The starting design is a 113-residue nanobody modelled against 4a-hydroxytetrahydrobiopterin dehydratase from Thermoactinomycetaceae.

Target sequence: MKLSRREIENTLARFPGWRWENEALVKTFSFPAYMDGVHFAVRVAEEAERHDHHPDMLISYRNVTVTCTTHDTGGVTQRDVALIERIEQLMQS

Starting nanobody: DVQLQASGGGSVQAGGSLRLSCVASQNMYPFLIVGWYRQVPGSQRERVALIKFSVPEYAGSVEGRFTISRDNAKNSIYLQMNNLKPEDSAVYYCRAKVFDEYWGQGTQVTVSS

This is the structural model for those sequences.
């Protein structure tokens, strides 16, 4: 089920750097080297495959832009939020 | 299930060097963060050095003296410790993380005055 504006705003408050654009949650991650971003993207892809819910990912040199949305709803759902939580867990030291 | 085996500790005089090794039971390729921590009895475990993706980071007290490295071909994490001081005495633990974290059993380093 598509999240309301309030639910999305609460989600954005929990996850710094994510933004709501064009019915998706989007964040650009920056890395010291190109291959760091590739390794990150592979870990995200493997997690997405396990949960059968896949983001768009764009690798632009040392940046990876992750776009999370639920296409068949036309917007953001709890499945997108769950994926963002896992992605942020990868980035925790 | 990943297991880490730490080794290379021992006793040295102040000013000496030691090299710690940590061998993973599985391919280390998936781990995005690897590191070394240390603990003195009665204190919390403290970060010594880590590699986050490809960038090493050091505690201020060891910067310039310690060097962390990883060698994925050998499934190993290393800590080269130079110019050791008595305050470096501790049990050293290696760590590897992707989503979950895994810890080595520790290796004792003792630096005498």
């Amino acid at each position: 089920m598509k999240l309301s504006r309030r639910e999305i705003e609460n989600t954005l408050a929990r996850f710094p750097g994510w933004r709501w654009e064009n019915e998706a949650l989007v964040k650009t991650f920056s890395f010291p080297a190109y291959m760091d971003g590739v390794h990150f993207a592979v870990r995200v892809a493997e997690e997405a495959e396990r949960h059968d819910h896949h983001p768009d990912m764009l690798i632009s040199y040392r940046n990876v832009t992750v776009t999370c949305t639920t296409h068949d709803t036309g917007g953001v759902t709890q499945r997108d939020v769950a994926l963002i939580e896992r992605i942020e867990q990868l980035m925790q030291s | 299930d990943v297991q880490l085996q730490a080794s290379g500790g021992g006793s040295v005089q102040a000013g000496g060097s030691l090299r710690l090794s940590c061998v993973a039971s599985q391919n280390m390729y998936p781990f995005l963060i690897v590191g070394w921590y240390r603990q003195v009895p009665g204190s919390q475990r403290e970060r010594v050095a880590l590699i986050k993706f490809s960038v090493p980071e050091y505690a201020g007290s060891v910067e310039g003296r310690f060097t962390i490295s990883r060698d994925n071909a050998k499934n190993s994490i290393y800590l080269q410790m130079n110019n050791l001081k008595p305050e470096d005495s501790a049990v050293y633990y290696c760590r590897a993380k992707v989503f979950d974290e895994y810890w080595g059993q520790g290796t004792q380093v003792t630096v005498s005055s």

All structures and binding effects described here are computed, and none is measured.

The nanobody lays its three binding loops, the CDRs, across a largely helical surface and the target's C-terminal tail. In CDR1, Tyr29, Leu32 and Ile33 together touch target His39, Arg43, Leu90 and Ser93. In CDR2, Lys52, Phe53, Ser54 and Val55 cover target Phe31, Pro32, Asp36, Met91 and Ser93. In CDR3, Lys97, Val98 and Phe99 meet target Arg43, Glu47 and the stretch from Arg86 to Gln92.

Each variant is made from the best design so far, the incumbent, and compared with it. Substitutions are always in the binder.

## Variant 1: Ser54Leu

Ser54 in CDR2 hydrogen-bonds to target Asp36 through both its backbone and its hydroxyl. Leucine here is predicted to impair binding severely, and the incumbent stays. No reliable placement emerges for the variant. A likely reason is that leucine removes a hydrogen-bond donor and puts hydrocarbon beside a charged carboxylate.

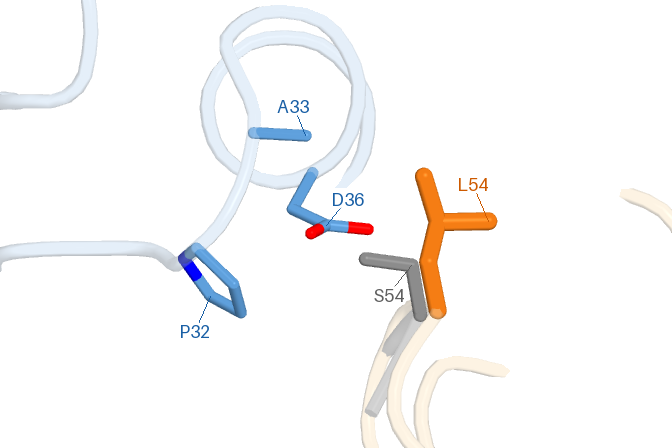
Ser54Leu, with the old side chain in gray, the new one in orange, and target Pro32, Ala33 and Asp36 in blue. Throughout, dashed lines are the polar contacts of just the one model drawn; the text follows the consensus of the predictions, so the two can differ.

## Variant 2: Pro30Tyr

Pro30 in CDR1, which only grazes target Arg43, becomes tyrosine. The variant comes out about level in the prediction and is not kept. Tyr30 rests against Arg43 and hydrogen-bonds to it through the binder backbone. Losses elsewhere may cancel this gain: binder Lys52 gives up its bond to target Ser93, and binder Ser54 its backbone bond to target Asp36.

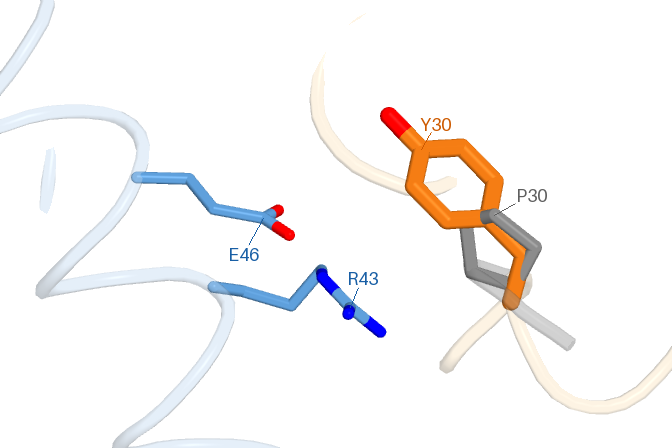
Pro30Tyr beside target Arg43 and Glu46.

## Variant 3: Lys97Gly

Lys97 in CDR3 donates hydrogen bonds to the backbone of target Gln89 and Gln92. With glycine in its place, the design underperforms badly in silico and is dropped. Its position on the target becomes uncertain. The end of a helix exposes carbonyl oxygens that suit a lysine, so glycine probably removes an anchor, and it may also loosen the loop.

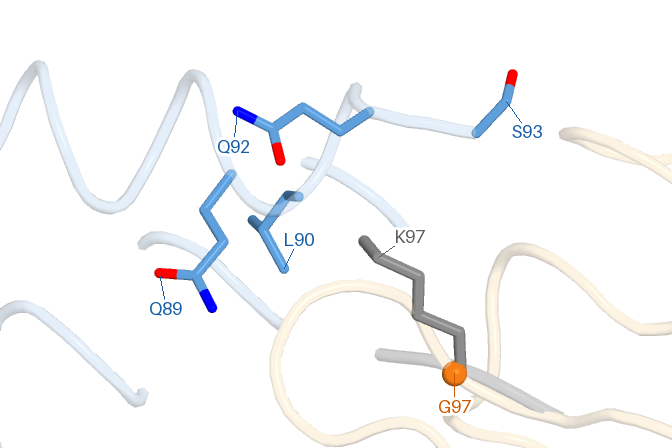
Lys97Gly laid onto the earlier design's pose, with target Gln89, Leu90, Gln92 and Ser93.

## Variant 4: Arg95Met and Lys97Tyr

In CDR3, methionine replaces Arg95, which brushes target Ser93, and tyrosine replaces Lys97, the partner of target Gln89 and Gln92. The pair is computed to be strongly unfavorable and is discarded. No dependable complex is found. Losing the lysine could suffice, as the glycine variant suggests, but the two effects cannot be separated.

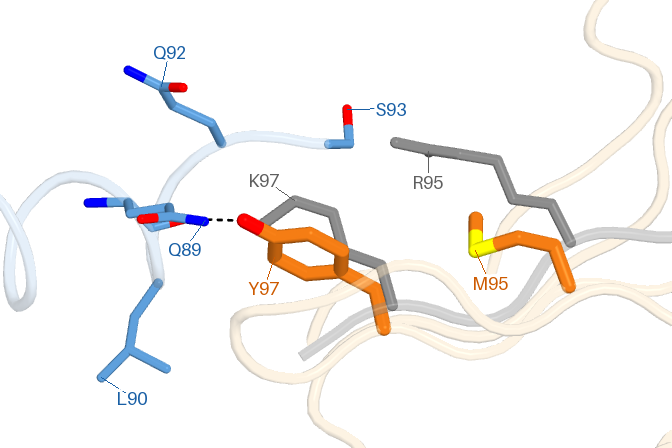
Arg95Met and Lys97Tyr near target Gln89, Leu90, Gln92 and Ser93.

## Variant 5: Tyr29Asp and Phe53Pro

Tyr29 in CDR1 lies against target His39, and Phe53 in CDR2 against target Phe31, Asp36 and Met91. Changing them to aspartate and proline puts the variant behind in the prediction, so neither is kept. The nanobody sits differently, and neither new residue holds a consistent contact. Lost aromatic packing is a plausible cause, though either substitution could be responsible.

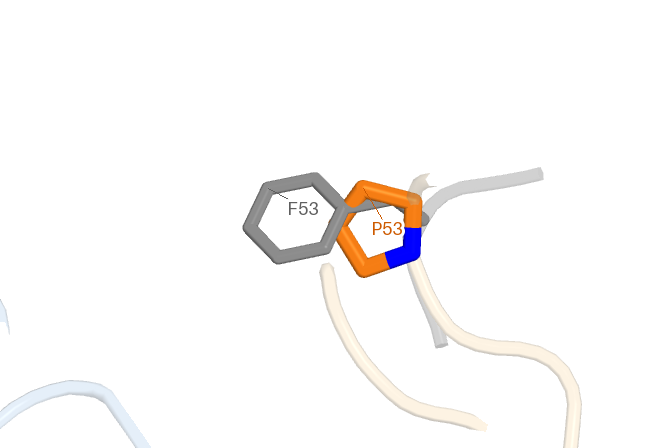
Phe53Pro, with the old binder laid onto the new pose and no target residue near enough to draw.

## Variant 6: Phe99Ser

Phe99 in CDR3 nestles among target Glu47, Arg86, Gln89 and Leu90, and its backbone hydrogen-bonds to Gln89. Serine is predicted to impair binding greatly and is rejected. The nanobody no longer has a well-defined placement. Even charged residues offer carbon stems for a ring to lie on, and serine is presumably too small and polar to use them.

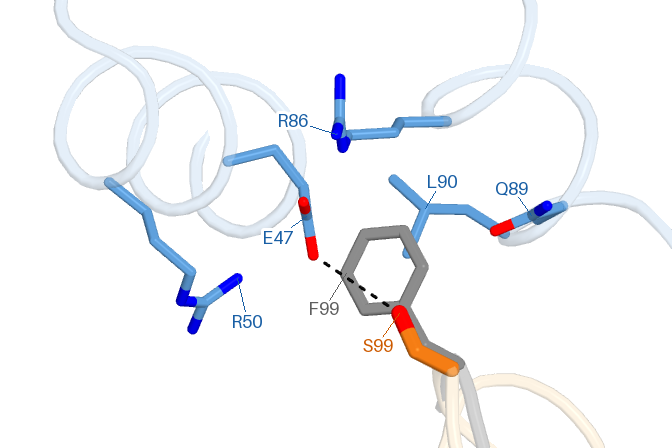
Phe99Ser among target Glu47, Arg50, Arg86, Gln89 and Leu90.

## Variant 7: Ile33Pro

Proline replaces Ile33, the CDR1 residue against target Ser93. This variant falls far behind in the prediction, leaving the incumbent in place. Pro33 still touches Ser93, but despite some new packing elsewhere, binder Leu32 loses target Leu90, and binder Lys52 and Lys97 lose bonds to target Ser93 and Gln89, respectively. Proline's constrained backbone may shift these neighbors.

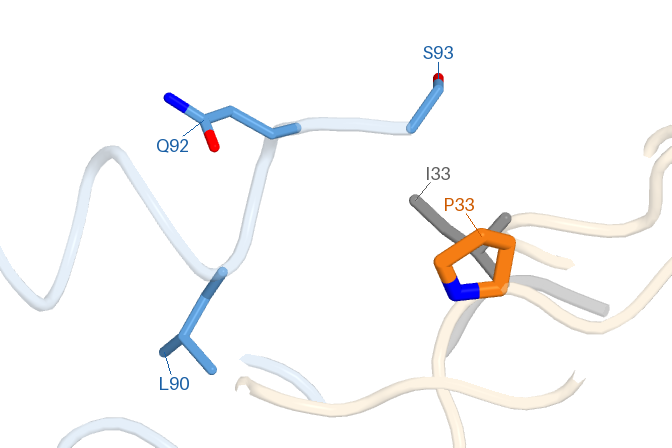
Ile33Pro with target Leu90, Gln92 and Ser93.

## Variant 8: Tyr29Arg

Tyr29, whose ring meets target His39, becomes arginine. Predicted binding is essentially unchanged, and the incumbent keeps its tyrosine. Arg29 makes only glancing contact with target Arg43, which suggests that the ring's packing contributes little.

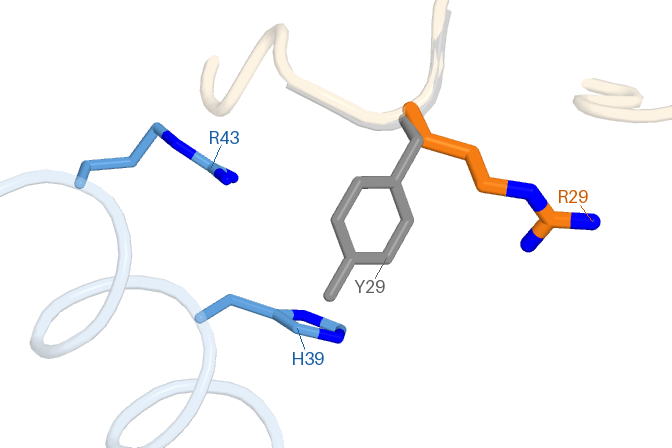
Tyr29Arg near target His39 and Arg43.

## Variant 9: Ile33Val

Ile33, in contact with target Ser93, is shortened by one carbon to valine. The variant outperforms the incumbent in silico and takes its place. Val33 touches the same serine, so the contacts do not explain the gain. Valine may fit a little more easily while preserving the backbone shape that proline seems to disturb.

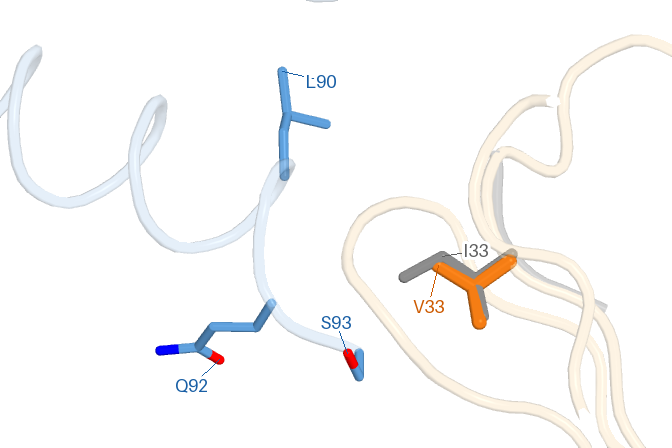
Ile33Val with target Leu90, Gln92 and Ser93.

## Variant 10: Val55Thr

Val55 in CDR2 leans on target Pro32. Threonine, similar in shape but carrying a hydroxyl, is computed to be roughly neutral and is not adopted. Contact with Pro32 becomes faint, so this small hydrophobic patch appears to matter little.

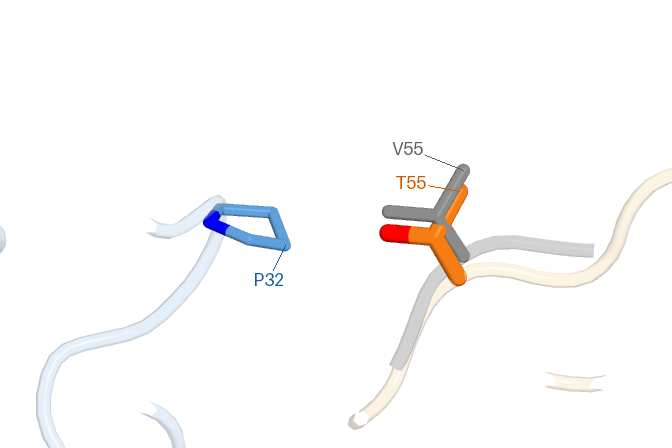
Val55Thr beside target Pro32.

## Variant 11: Phe99Ala

Alanine removes the Phe99 ring from its bed of target Glu47, Arg86, Gln89 and Leu90. The substitution is computed to be highly unfavorable, and phenylalanine stays. Ala99 scarcely reaches the target, the backbone bond to Gln89 disappears, and binder Phe53 loses a contact with target Phe40. Since nonpolar alanine fares poorly just as serine does, side-chain size probably matters here.

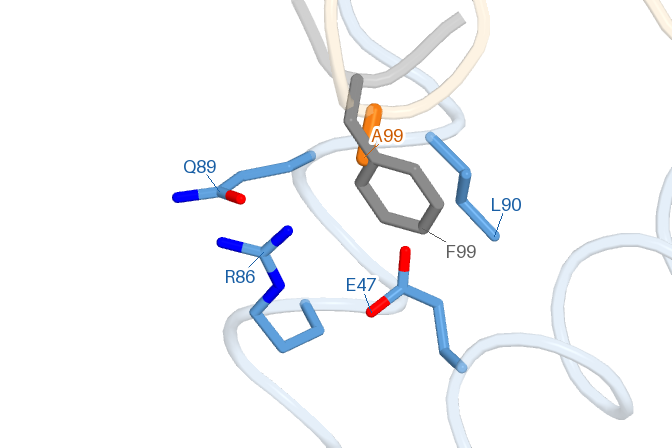
Phe99Ala among target Glu47, Arg86, Gln89 and Leu90.

## Variant 12: Leu32Gln and Phe99Leu

Glutamine replaces CDR1's Leu32, which rests on target Arg43 and Leu90, while leucine replaces Phe99, which also meets Leu90 along with target Glu47, Arg86 and Gln89. Together they underperform by a wide margin in silico and are set aside. Gln32 retains Arg43 but loses Leu90, and Leu99 loses Arg86 and the bond to Gln89. Thinner packing on the target's last helix may be the cause, with each substitution's share unknown.

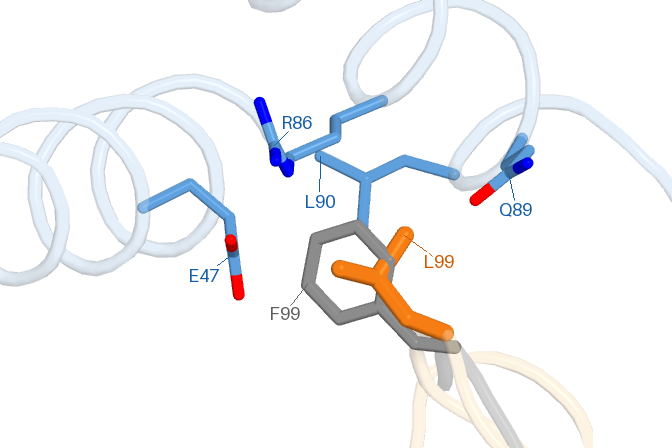
Phe99Leu among target Glu47, Arg86, Gln89 and Leu90.

## Variant 13: Leu32Arg

Leu32 alone changes, bringing arginine to the site on target Arg43 and Leu90. The prediction puts this variant far behind, and leucine is retained. No convincing binding arrangement remains. A long, positive side chain plausibly repels Arg43 and makes a poor partner for Leu90.

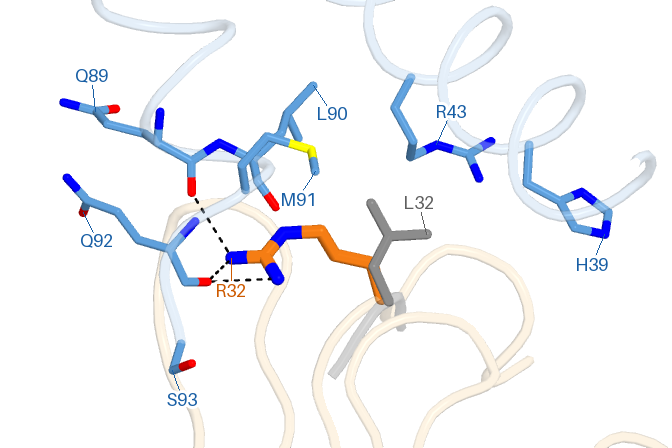
Leu32Arg with target His39, Arg43 and Gln89 through Ser93.

## Variant 14: Val98Trp

Val98 in CDR3 sits against target Arg43. Tryptophan here is predicted to impair binding sharply and is not carried forward. The nanobody cannot be placed with any certainty, perhaps because the large indole finds no room between the loop and the target.

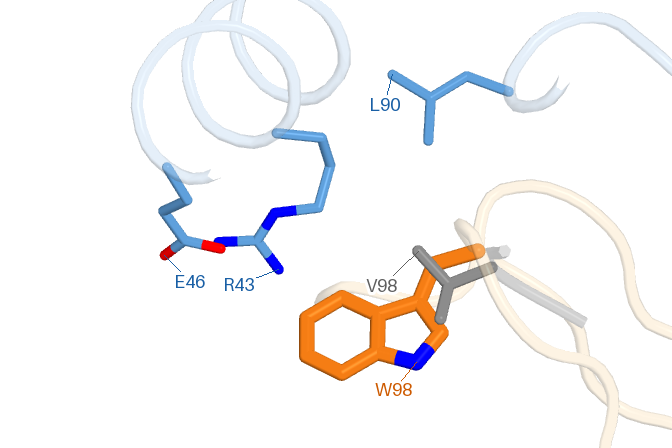
Val98Trp near target Arg43, Glu46 and Leu90.

## Variant 15: Phe53Trp

In the incumbent, Phe53 contacts target Phe31, Asp36, Phe40 and Met91. Enlarging it to tryptophan is computed to be unfavorable, so the incumbent stands. Trp53 keeps those partners and adds target Pro32, while binder Lys52 gains packing against target Ser93. These contacts do not account for the loss, although the larger ring may fit with some strain.

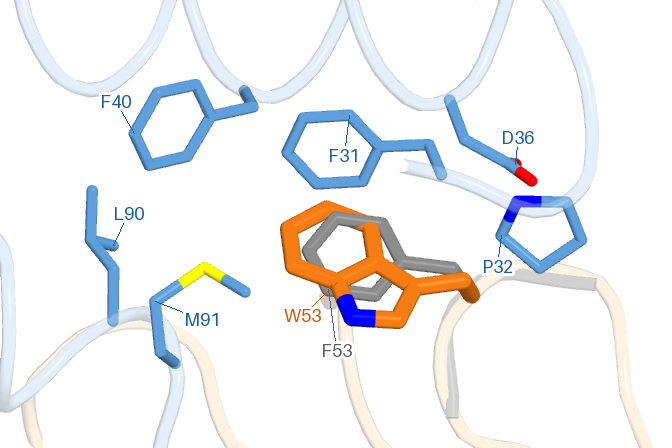
Phe53Trp among target Phe31, Pro32, Asp36, Phe40, Leu90 and Met91.

## Variant 16: Leu32Phe

Phenylalanine takes the place of Leu32 on target Arg43 and Leu90. The variant underperforms in silico and is dropped. The ring keeps both partners and also reaches target His39 and Phe40, but binder Phe53 loses its own contact with Phe40. The two binder rings may be competing for the same space.

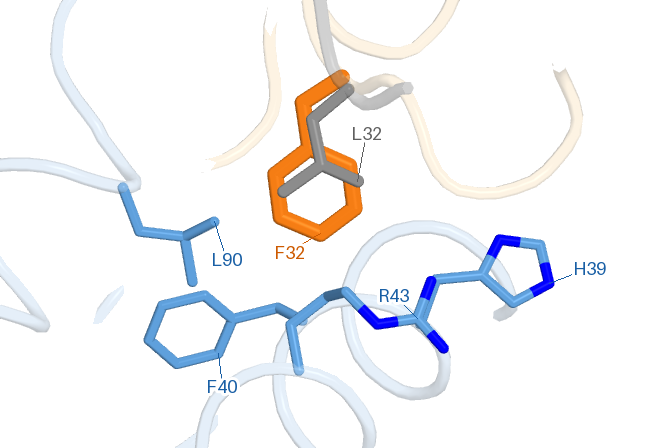
Leu32Phe with target His39, Phe40, Arg43 and Leu90.

## Variant 17: Lys52Tyr

Lys52 in CDR2 hydrogen-bonds to the backbone of target Met91. Tyrosine is predicted to improve binding, and it joins Val33 in a new incumbent. Tyr52 preserves the bond and also lies against target Met91 and Ser93, while binder Leu32 gains target His39. The advantage probably comes from combining a hydrogen-bond donor with a broad, rigid packing surface.

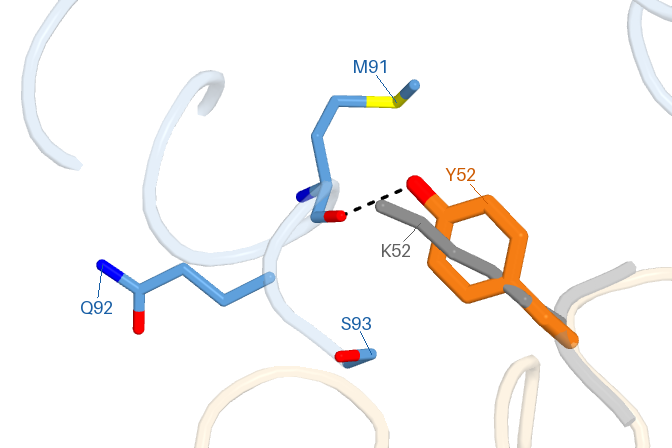
Lys52Tyr beside target Met91, Gln92 and Ser93.

## Variant 18: Pro30Arg

Pro30, by now resting against target Arg43, becomes arginine. The prediction shows no real difference, and proline remains. Arg30 only skims Arg43. Taken with the tyrosine variant, this suggests a tolerant position at the edge of the interface.

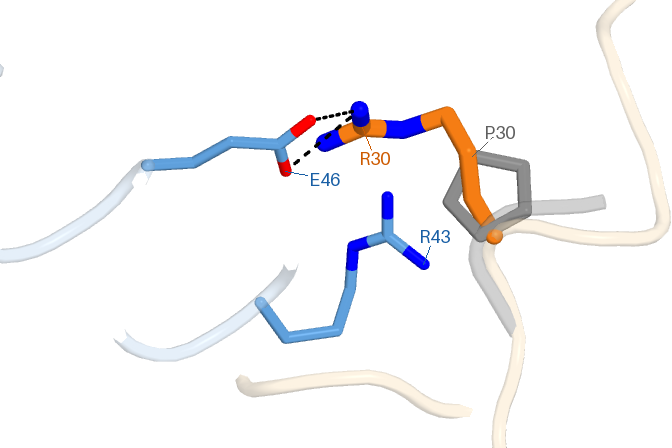
Pro30Arg near target Arg43 and Glu46.

## Variant 19: Tyr29Arg and Val98Ala

Arginine replaces Tyr29, which now both touches and hydrogen-bonds to target His39, and alanine replaces Val98 against target Arg43. The pair comes out ahead in the prediction and becomes the incumbent. Both new residues lightly touch Arg43, and Ala98 also grazes target Gln89 and Leu90. Binder Lys97 gains a bond to the Leu90 backbone, and binder Phe99 trades packing on Gln89 for Arg43.

A smaller residue at 98 may let CDR3 settle closer, which would fit the tryptophan result. However, Tyr29Arg was neutral in an earlier incumbent, not this one, and Val98Ala is never tested alone, so the gain belongs to the pair.

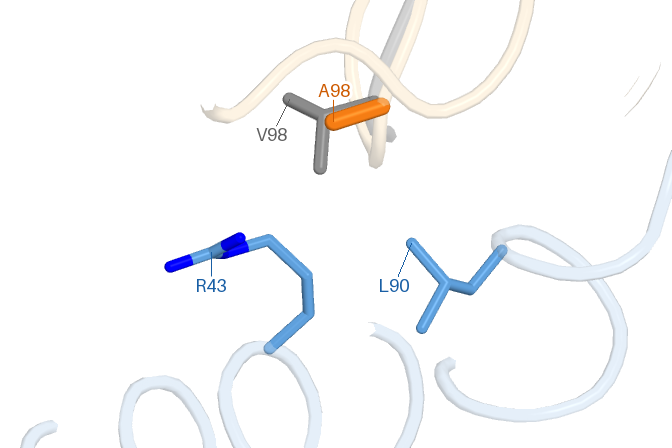
Val98Ala beside target Arg43 and Leu90.

## What the target wants from a binder

The overall best design carries Tyr29Arg, Ile33Val, Lys52Tyr and Val98Ala. It comes out far ahead of the start in the prediction, with a confidently modelled interface in which binder Arg47, in the framework, and Arg95 also hydrogen-bond to target Ser93.

Final nanobody: DVQLQASGGGSVQAGGSLRLSCVASQNMRPFLVVGWYRQVPGSQRERVALIYFSVPEYAGSVEGRFTISRDNAKNSIYLQMNNLKPEDSAVYYCRAKAFDEYWGQGTQVTVSS

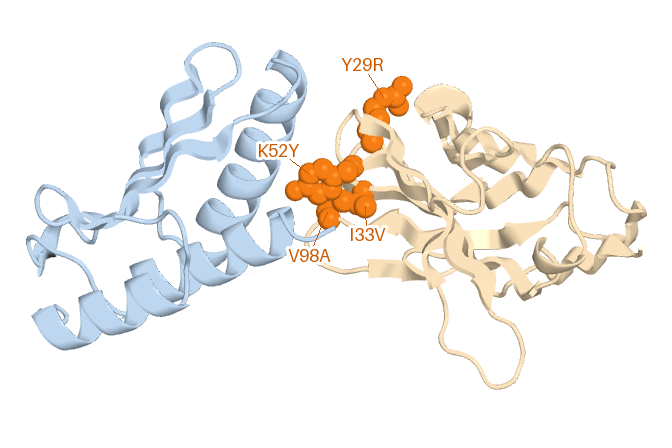
The whole final complex, with the target in pale blue, the binder in pale orange, and side chains that differ from the start as orange spheres.

The predictions favor a closely fitted hydrophobic core: binder Leu32 on target Arg43 and Leu90, binder Phe53 on target Phe31, Phe40 and Met91, and binder Phe99 among target Glu47, Arg86 and Leu90. Around it they favor hydrogen-bond donors, with serine at 54 for target Asp36, lysine at 97 for the backbone at the end of the target's last helix, and tyrosine at 52 for the backbone of target Met91. Compact side chains suit binder positions 33 and, less certainly, 98. Binder positions 29, 30 and 55 tolerate the single substitutions tried.

In the binder, the predictions argue against shrinking Phe99, stripping the donors from 54 or 97, or placing arginine at 32, proline at 33 or tryptophan at 98. Larger side chains at 32 and 53 touch more of the target yet fare worse, so fit appears to count for more than added contact.